A binder for this site on the glutaredoxin domain of rice monothiol glutaredoxin-S11 faces a mixed chemical problem. An exposed tryptophan lies among proline, leucine and isoleucine side chains, bordered by backbone polar groups and charges of both signs. Covering the nonpolar patch also takes water away from its polar neighbours.

Target sequence: NKRLEQLVNSHPVFLFMKGTPEQPRCGFSRKVVDVLKQEGVEFGSFDILTDNDVREGMKKFSNWPTFPQLYCKGELLGGCDIVIAMHESGELKDVFKEHNIPL

Starting antibody Fv: VH: QVQLVESGGGVVRPGRSLRLSCAASGFTVRDHFMNWVRQAPGKGLEWVAYIVPDEDDAYYRDSVKGRFTISRDDSKNTLYLQMNSLRTEDTAVYYCARLKPRRASPGKYGLPMDVWGLGTTVTVSS VL: DIVMTQSPLSLSVTPGEPASISCRSSQSLVHRGVDRGLDWYLQKPGHSPQLLIYLTSQRASGVPDRFSGSGSGTEYTLKISRVEAEDVGVYYCMQALNLPFTFGQGTKLEIK

Folding the sequences together gives this model.
Amino acid sequence: NKRLEQLVNSHPVFLFMKGTPEQPRCGFSRKVVDVLKQEGVEFGSFDILTDNDVREGMKKFSNWPTFPQLYCKGELLGGCDIVIAMHESGELKDVFKEHNIPL
Amino acid sequence: QVQLVESGGGVVRPGRSLRLSCAASGFTVRDHFMNWVRQAPGKGLEWVAYIVPDEDDAYYRDSVKGRFTISRDDSKNTLYLQMNSLRTEDTAVYYCARLKPRRASPGKYGLPMDVWGLGTTVTVSS
Amino acid sequence: DIVMTQSPLSLSVTPGEPASISCRSSQSLVHRGVDRGLDWYLQKPGHSPQLLIYLTSQRASGVPDRFSGSGSGTEYTLKISRVEAEDVGVYYCMQALNLPFTFGQGTKLEIK
């Protein structure tokens, strides 16, 4: 858990995903990357396909069974469906402002 | 409109196999968590398995692990449950159910099953 | 496995009167500060289950406001402010925090 907490907190907005922001390896990961680019937020990322210990560990850490997983200031905001819904409602921008995330 | 329709149930002897189908309309099966939930005669609901969106990762209750396989066919927009080595305790109505992650407020996230099929009956008896 | 325990298992209510069903989990449904909540399903006679309440207190689409849910941690309650004939059936609580997902035993609601 210590390693996972360090990853989650390595950037104020952090995305565990399949692939990289430049080459997403699943449609859901690509959609979240696109949302973050549309919001204009800088984010860190980790390609869970490169490390199965991180992949399985993050499912237990958050008790959330799938990827992508988006974190803000160490707290899970959700996976693809939730992040997209928050983006469409404007709630995602509000969360970033509440946590003083530069847009 | 969103709909799930199960089929493939029947009466079989112990040790035999059945494959249940769940045809979906109004949404794409691959984009959602899909579940099988069963209900033995006169009993409550029991979760059986789910398959995660866009992947073949699947999870099962212990009593069916190794005997049942959940899968999907994207070209038919259909979920399956392959049931091998059936036992009398597998006798139930089998429902497929779509699970859609939800958020209510900051710090509140859940995994409810928002759409259920009509059910198909499996009877395992000698 | 998380055990979900419902009380009462059977309930007989005069139309127009309130009803209350409780559900207790064998462990907290809060994980790392995130409230995963509890879902309620209604299975009407001869029908498949339908989602009634999710995340403890959120009504599913089309569910009348006479249904309300509350609770936290290990103790949860479903209330019906005024029971109607269409409310008969079996009510199930469910947790989706840990696999396997588990349901309560069910509470059968009948009209007197």

Numbering is sequential along each chain; binder residues are marked VH or VL, and unmarked residues are the target's. All structures and effects here are model predictions, untested by experiment. Each variant is built on and compared with the incumbent, the best design so far.

In silico, the affinity of VH Y109I + VL R36Y is on par with the starting design. The isoleucine keeps the old tyrosine's contacts with W64 and L76 and adds L77. VL Y36 gives up W64 and moves its hydrogen bond from the backbone of N63 to that of S62. The changes may be neutral or may cancel, and neither is kept.

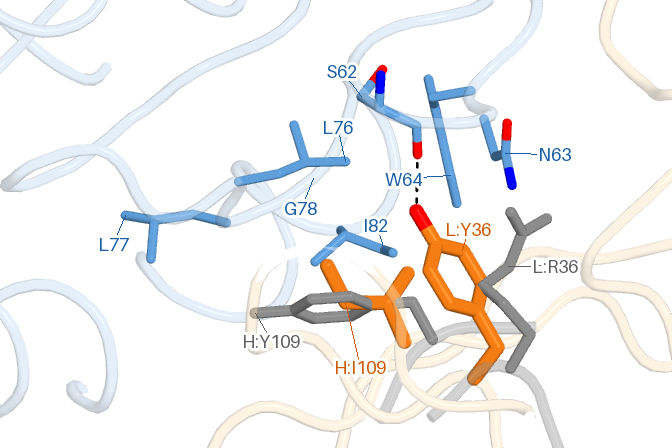
VH Y109I + VL R36Y near S62, N63, W64, L76 and L77, with old side chains gray, new ones orange and target residues blue. Here and below, any dashes link polar atoms that lie close in one sampled model; some don't hold up in repeat predictions, and the text doesn't count them.

Predicted affinity for VL A96F goes up. Neither side chain at this CDR-L3 position holds a steady target contact, but VH F33 now meets W64 and VH P101 meets D81, while some CDR-H2 polar contacts lapse. The larger ring may act indirectly, bracing neighbouring loops. This variant becomes the incumbent.

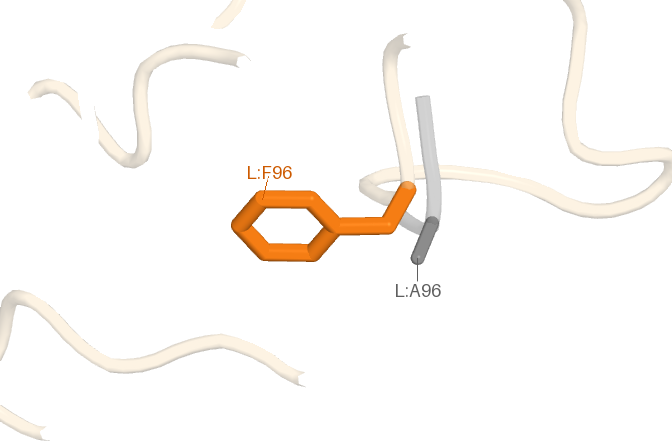
VL A96F, with no target residue close enough to be drawn.

The computed binding call for VH V52S is a loss. Valine rests against T66, which serine hardly reaches. Nearby, VH D54 leaves F28 for salt bridges with K18 and R55, and VH E55 loses its bridge to K18. Rearranged charge pairs apparently cannot replace the nonpolar fit, so valine stays.

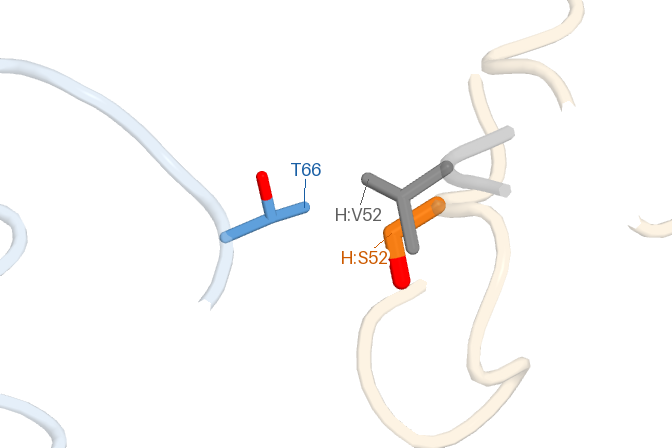
VH V52S beside T66.

After VH P101E, modelled affinity is far lower. Glutamate still lies against W64, D81 and I82, and even hydrogen-bonds to the I82 backbone, but it brings a negative charge next to D81. Repulsion, perhaps with the loss of proline's rigidity in CDR-H3, probably outweighs the new bond. Proline is retained.

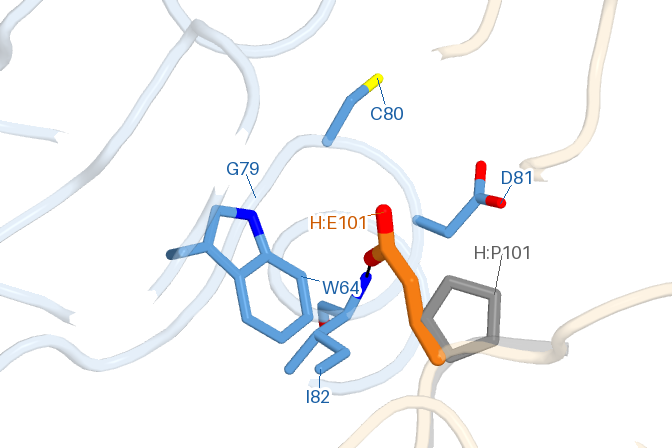
VH P101E among W64, D81 and I82.

Computed against the incumbent, VH F33L + VL H31Y is slightly negative for binding. Leucine keeps P65 but loses the phenylalanine's reach to W64 and T66. Tyrosine preserves the histidine's hydrogen bond to the F61 backbone and adds packing against that residue. The smaller VH side chain may explain the dip, though the pairing leaves this open. Both changes are dropped.

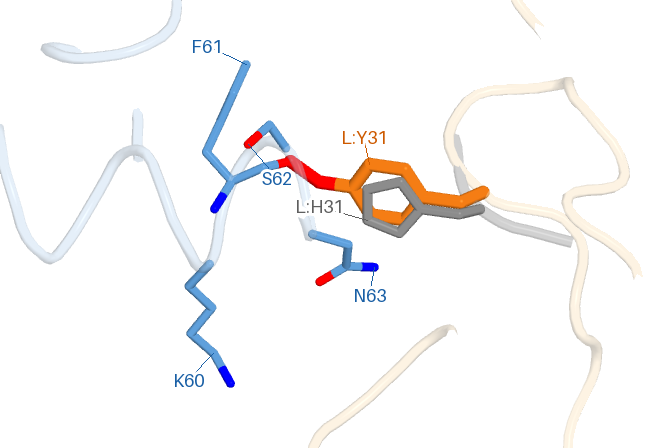
VL H31Y alongside F61, S62 and N63.

With VH R102I, the antibody is expected to bind about as tightly as the incumbent. Arginine and isoleucine alike only graze I82, which suggests that this side chain contributes little directly, whatever its charge. The incumbent stands.

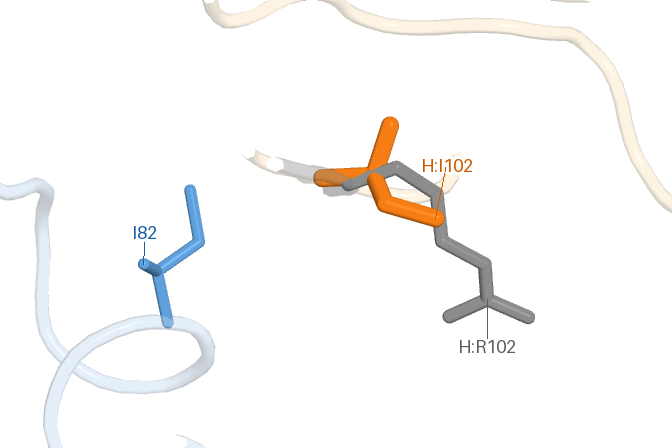
VH R102I near I82.

In silico, the affinity of VH G110I declines sharply. Glycine only brushes W64, and the variant yields no reliable bound arrangement, so there are no new contacts to interpret. CDR-H3 may need glycine's small size or backbone freedom here, and the change is discarded.

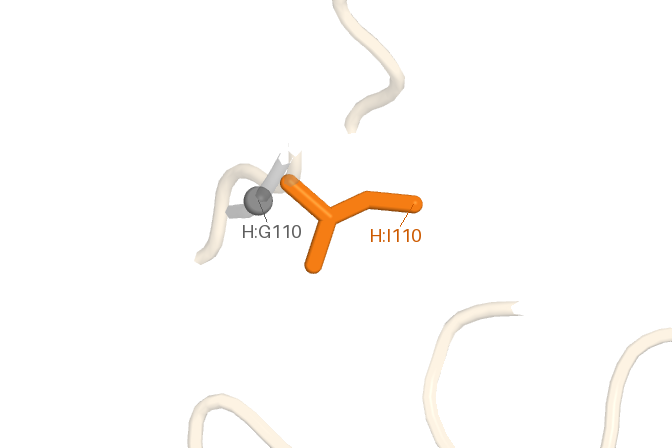
VH G110I, with no target residue near enough to appear.

Predicted affinity for VL R36N + VL L97Q goes down. Asparagine loses the arginine's light touch on S62, N63 and W64. Glutamine keeps the leucine's backbone hydrogen bond to N63 and adds one from its side chain. Meanwhile VH F33 leaves W64 and VH P101 leaves D81, which may cost more than the bond repays. Neither change is adopted.

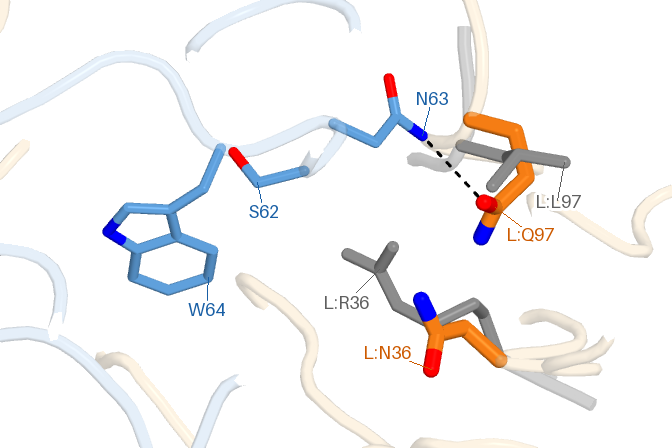
VL R36N + VL L97Q around S62, N63 and W64.

For VH R103W + VL R32I, the modelled call is a loss. Tryptophan retains I82 and M86 and reaches A85, but trades the E91 salt bridge for a hydrogen bond. Isoleucine forfeits the E5 salt bridge and most contact with F61. Extra nonpolar surface seems a poor exchange for these charge pairs, although the cost cannot be apportioned. Both arginines stay.

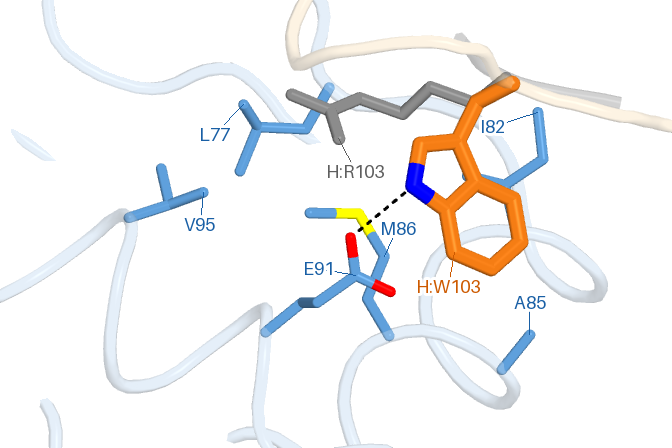
VH R103W against I82, A85, M86 and E91.

After VH R102V + VL R32M, expected affinity is lower. Valine, like the arginine before it, merely skims I82, while methionine loses the E5 bridge and scarcely meets F61. Since VH position 102 tolerated the similar isoleucine, the VL change is the likelier cause. The pair is set aside.

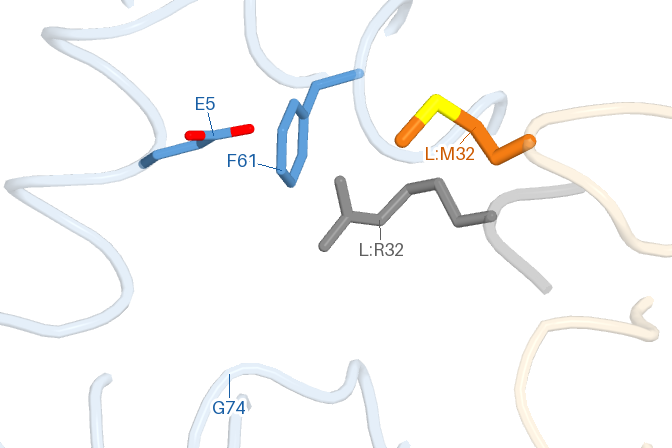
VL R32M near E5, F61 and G74.

The computed effect of VL L97S is negative for binding. Like glutamine earlier, serine keeps the backbone bond to N63 and adds a side-chain bond, and again VH F33 leaves W64 and VH P101 leaves D81. A new hydrogen bond must repay the cost of stripping water from its partners, and this one may be worth too little to offset the lost packing. Leucine remains.

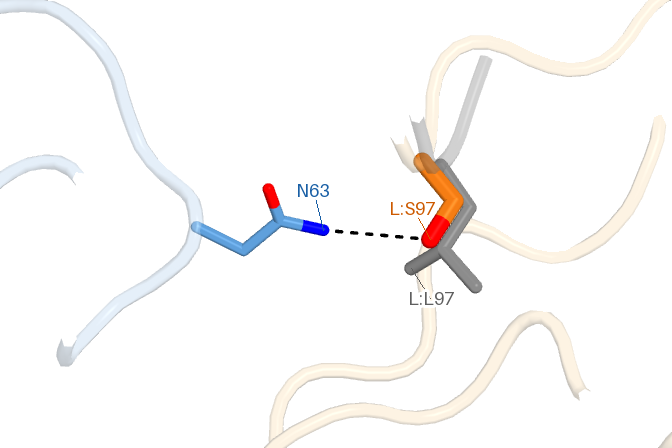
VL L97S beside N63.

The VH Y50L variant is predicted to be about as tight a binder as the incumbent. Tyrosine has only a glancing contact with P65 in this background, and leucine has no lasting one. Little appears to be at stake, and the change is not carried forward.

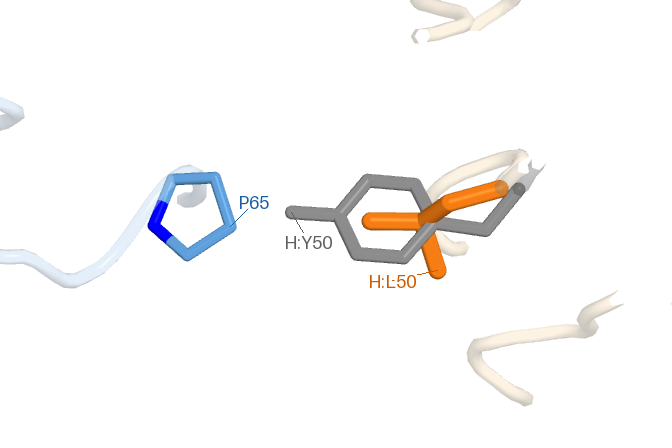
VH Y50L near P65.

In silico, the affinity of VH Y59M + VL H31Q falls far below the incumbent's. Methionine replaces a tyrosine that only skirts K59 and P65. Glutamine bonds to N63 but abandons the histidine's hydrogen bond to the F61 backbone and its packing along S62 and N63; VH F33 also loses W64 and P65. The variant with VL Y31 kept the histidine's contacts and suffered much less, hinting that a ring with a hydrogen-bond donor suits this spot. The incumbent holds.

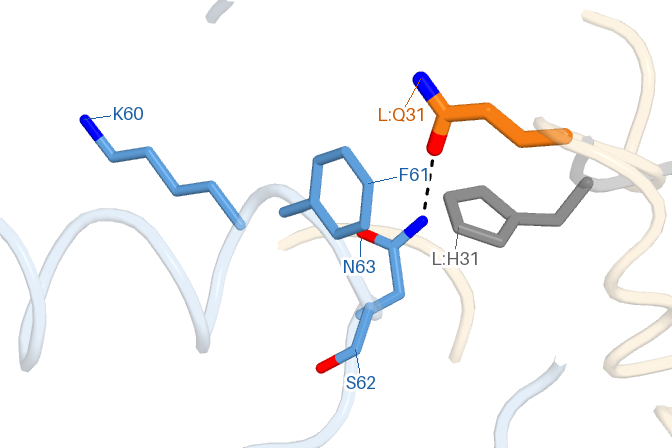
VL H31Q alongside F61, S62 and N63.

Predicted affinity for VH F33Q + VH L111W stays about the same. Glutamine surrenders most of the phenylalanine's contact with W64, P65 and T66, whereas tryptophan extends the leucine's coverage of W64 to N63 and P65. One ring may be standing in for the other. Neither change is kept.

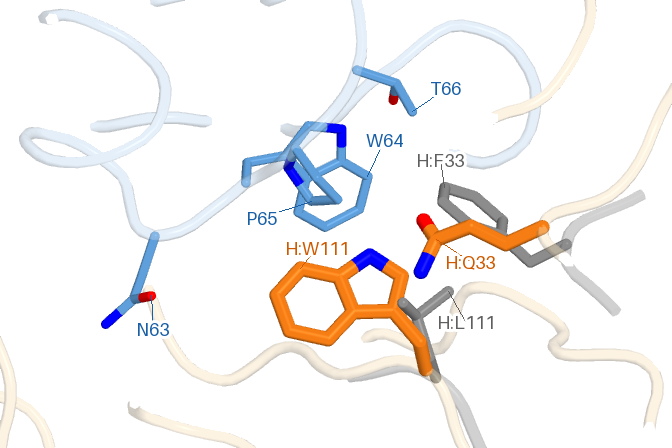
VH F33Q + VH L111W around N63, W64, P65 and T66.

The computed call for VH Y109I + VL L97R is a gain. Isoleucine loses the tyrosine's hydrogen bond to the S62 backbone but adds I82 to its contacts with W64 and L76, plausibly a better match for this nonpolar patch. Arginine simply keeps the backbone bond to N63. This variant alone cannot assign the credit, and both changes enter the incumbent.

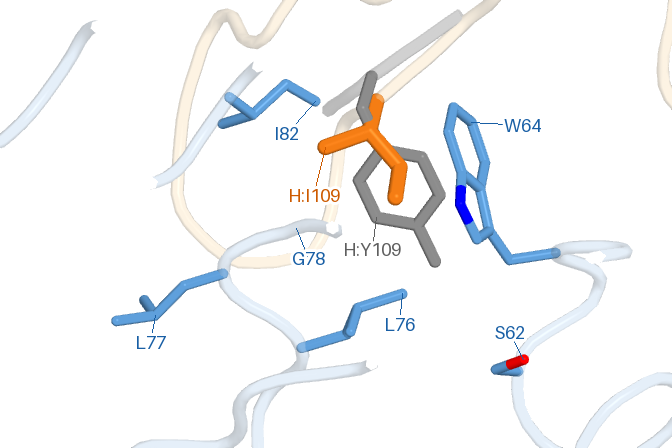
VH Y109I among S62, W64, L76 and I82.

After the reversion VL R97L, modelled affinity is slightly higher. The restored leucine has only faint contact with N63, losing the backbone bond, so the contacts do not explain the rise. The comparison does show that the arginine was unnecessary, and assigns the preceding gain to VH Y109I. That change's earlier flat result may reflect a cost from VL R36Y or the absence of VL F96. The revertant becomes the incumbent.

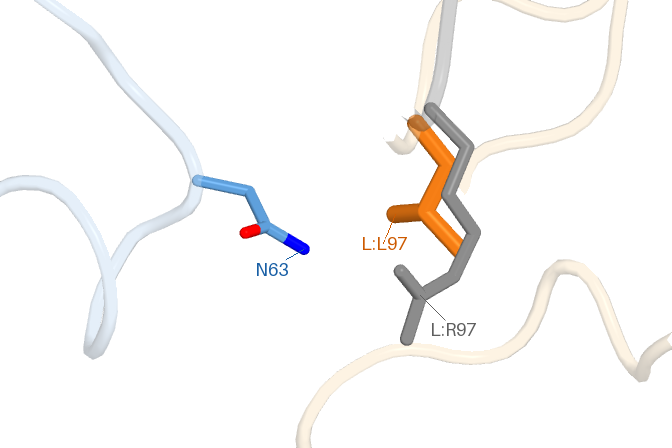
VL R97L beside N63.

Computed against the incumbent, VH I109Y + VL R32M is strongly negative for binding. Tyrosine regains the S62 backbone bond but lets go of I82, and methionine keeps F61 without bridging to E5. Undoing a helpful change while removing a charge pair probably compounds the damage, and the variant is rejected.

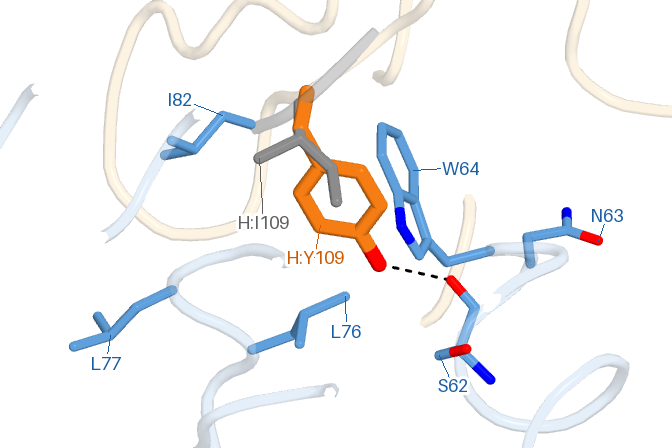
VH I109Y among S62, W64, L76 and I82.

The best design overall carries VH Y109I + VL A96F. Its predicted binding is far better than that of the start, with moderate confidence in the modelled interface.

Final sequence: VH: QVQLVESGGGVVRPGRSLRLSCAASGFTVRDHFMNWVRQAPGKGLEWVAYIVPDEDDAYYRDSVKGRFTISRDDSKNTLYLQMNSLRTEDTAVYYCARLKPRRASPGKIGLPMDVWGLGTTVTVSS VL: DIVMTQSPLSLSVTPGEPASISCRSSQSLVHRGVDRGLDWYLQKPGHSPQLLIYLTSQRASGVPDRFSGSGSGTEYTLKISRVEAEDVGVYYCMQFLNLPFTFGQGTKLEIK

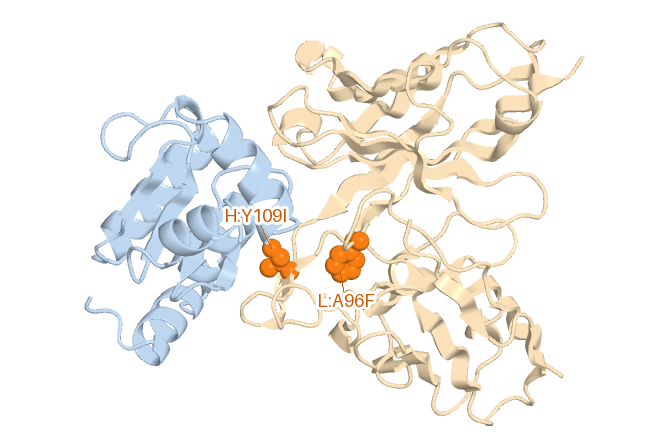
The whole final complex, with the target pale blue, the binder pale orange and the side chains of VH I109 and VL F96 as orange spheres.

The predictions favor nonpolar cover over the target's centre: isoleucine at VH 109 spanning W64, L76 and I82, supported by VH P101 and VH L111, with VH F33 and VH V52 over the P65 and T66 stretch. They also favor phenylalanine at VL 96 and glycine at VH 110, probably for loop shape. Around the rim, they prefer a hydrogen-bonding ring at VL 31 and complementary charges, especially VL R32 facing E5 and possibly VH R103 facing E91, though this evidence comes from paired changes. They argue against an acid beside D81, bulk at VH 110, serine at VH 52, and polar replacements at VL 97, even those that add a hydrogen bond.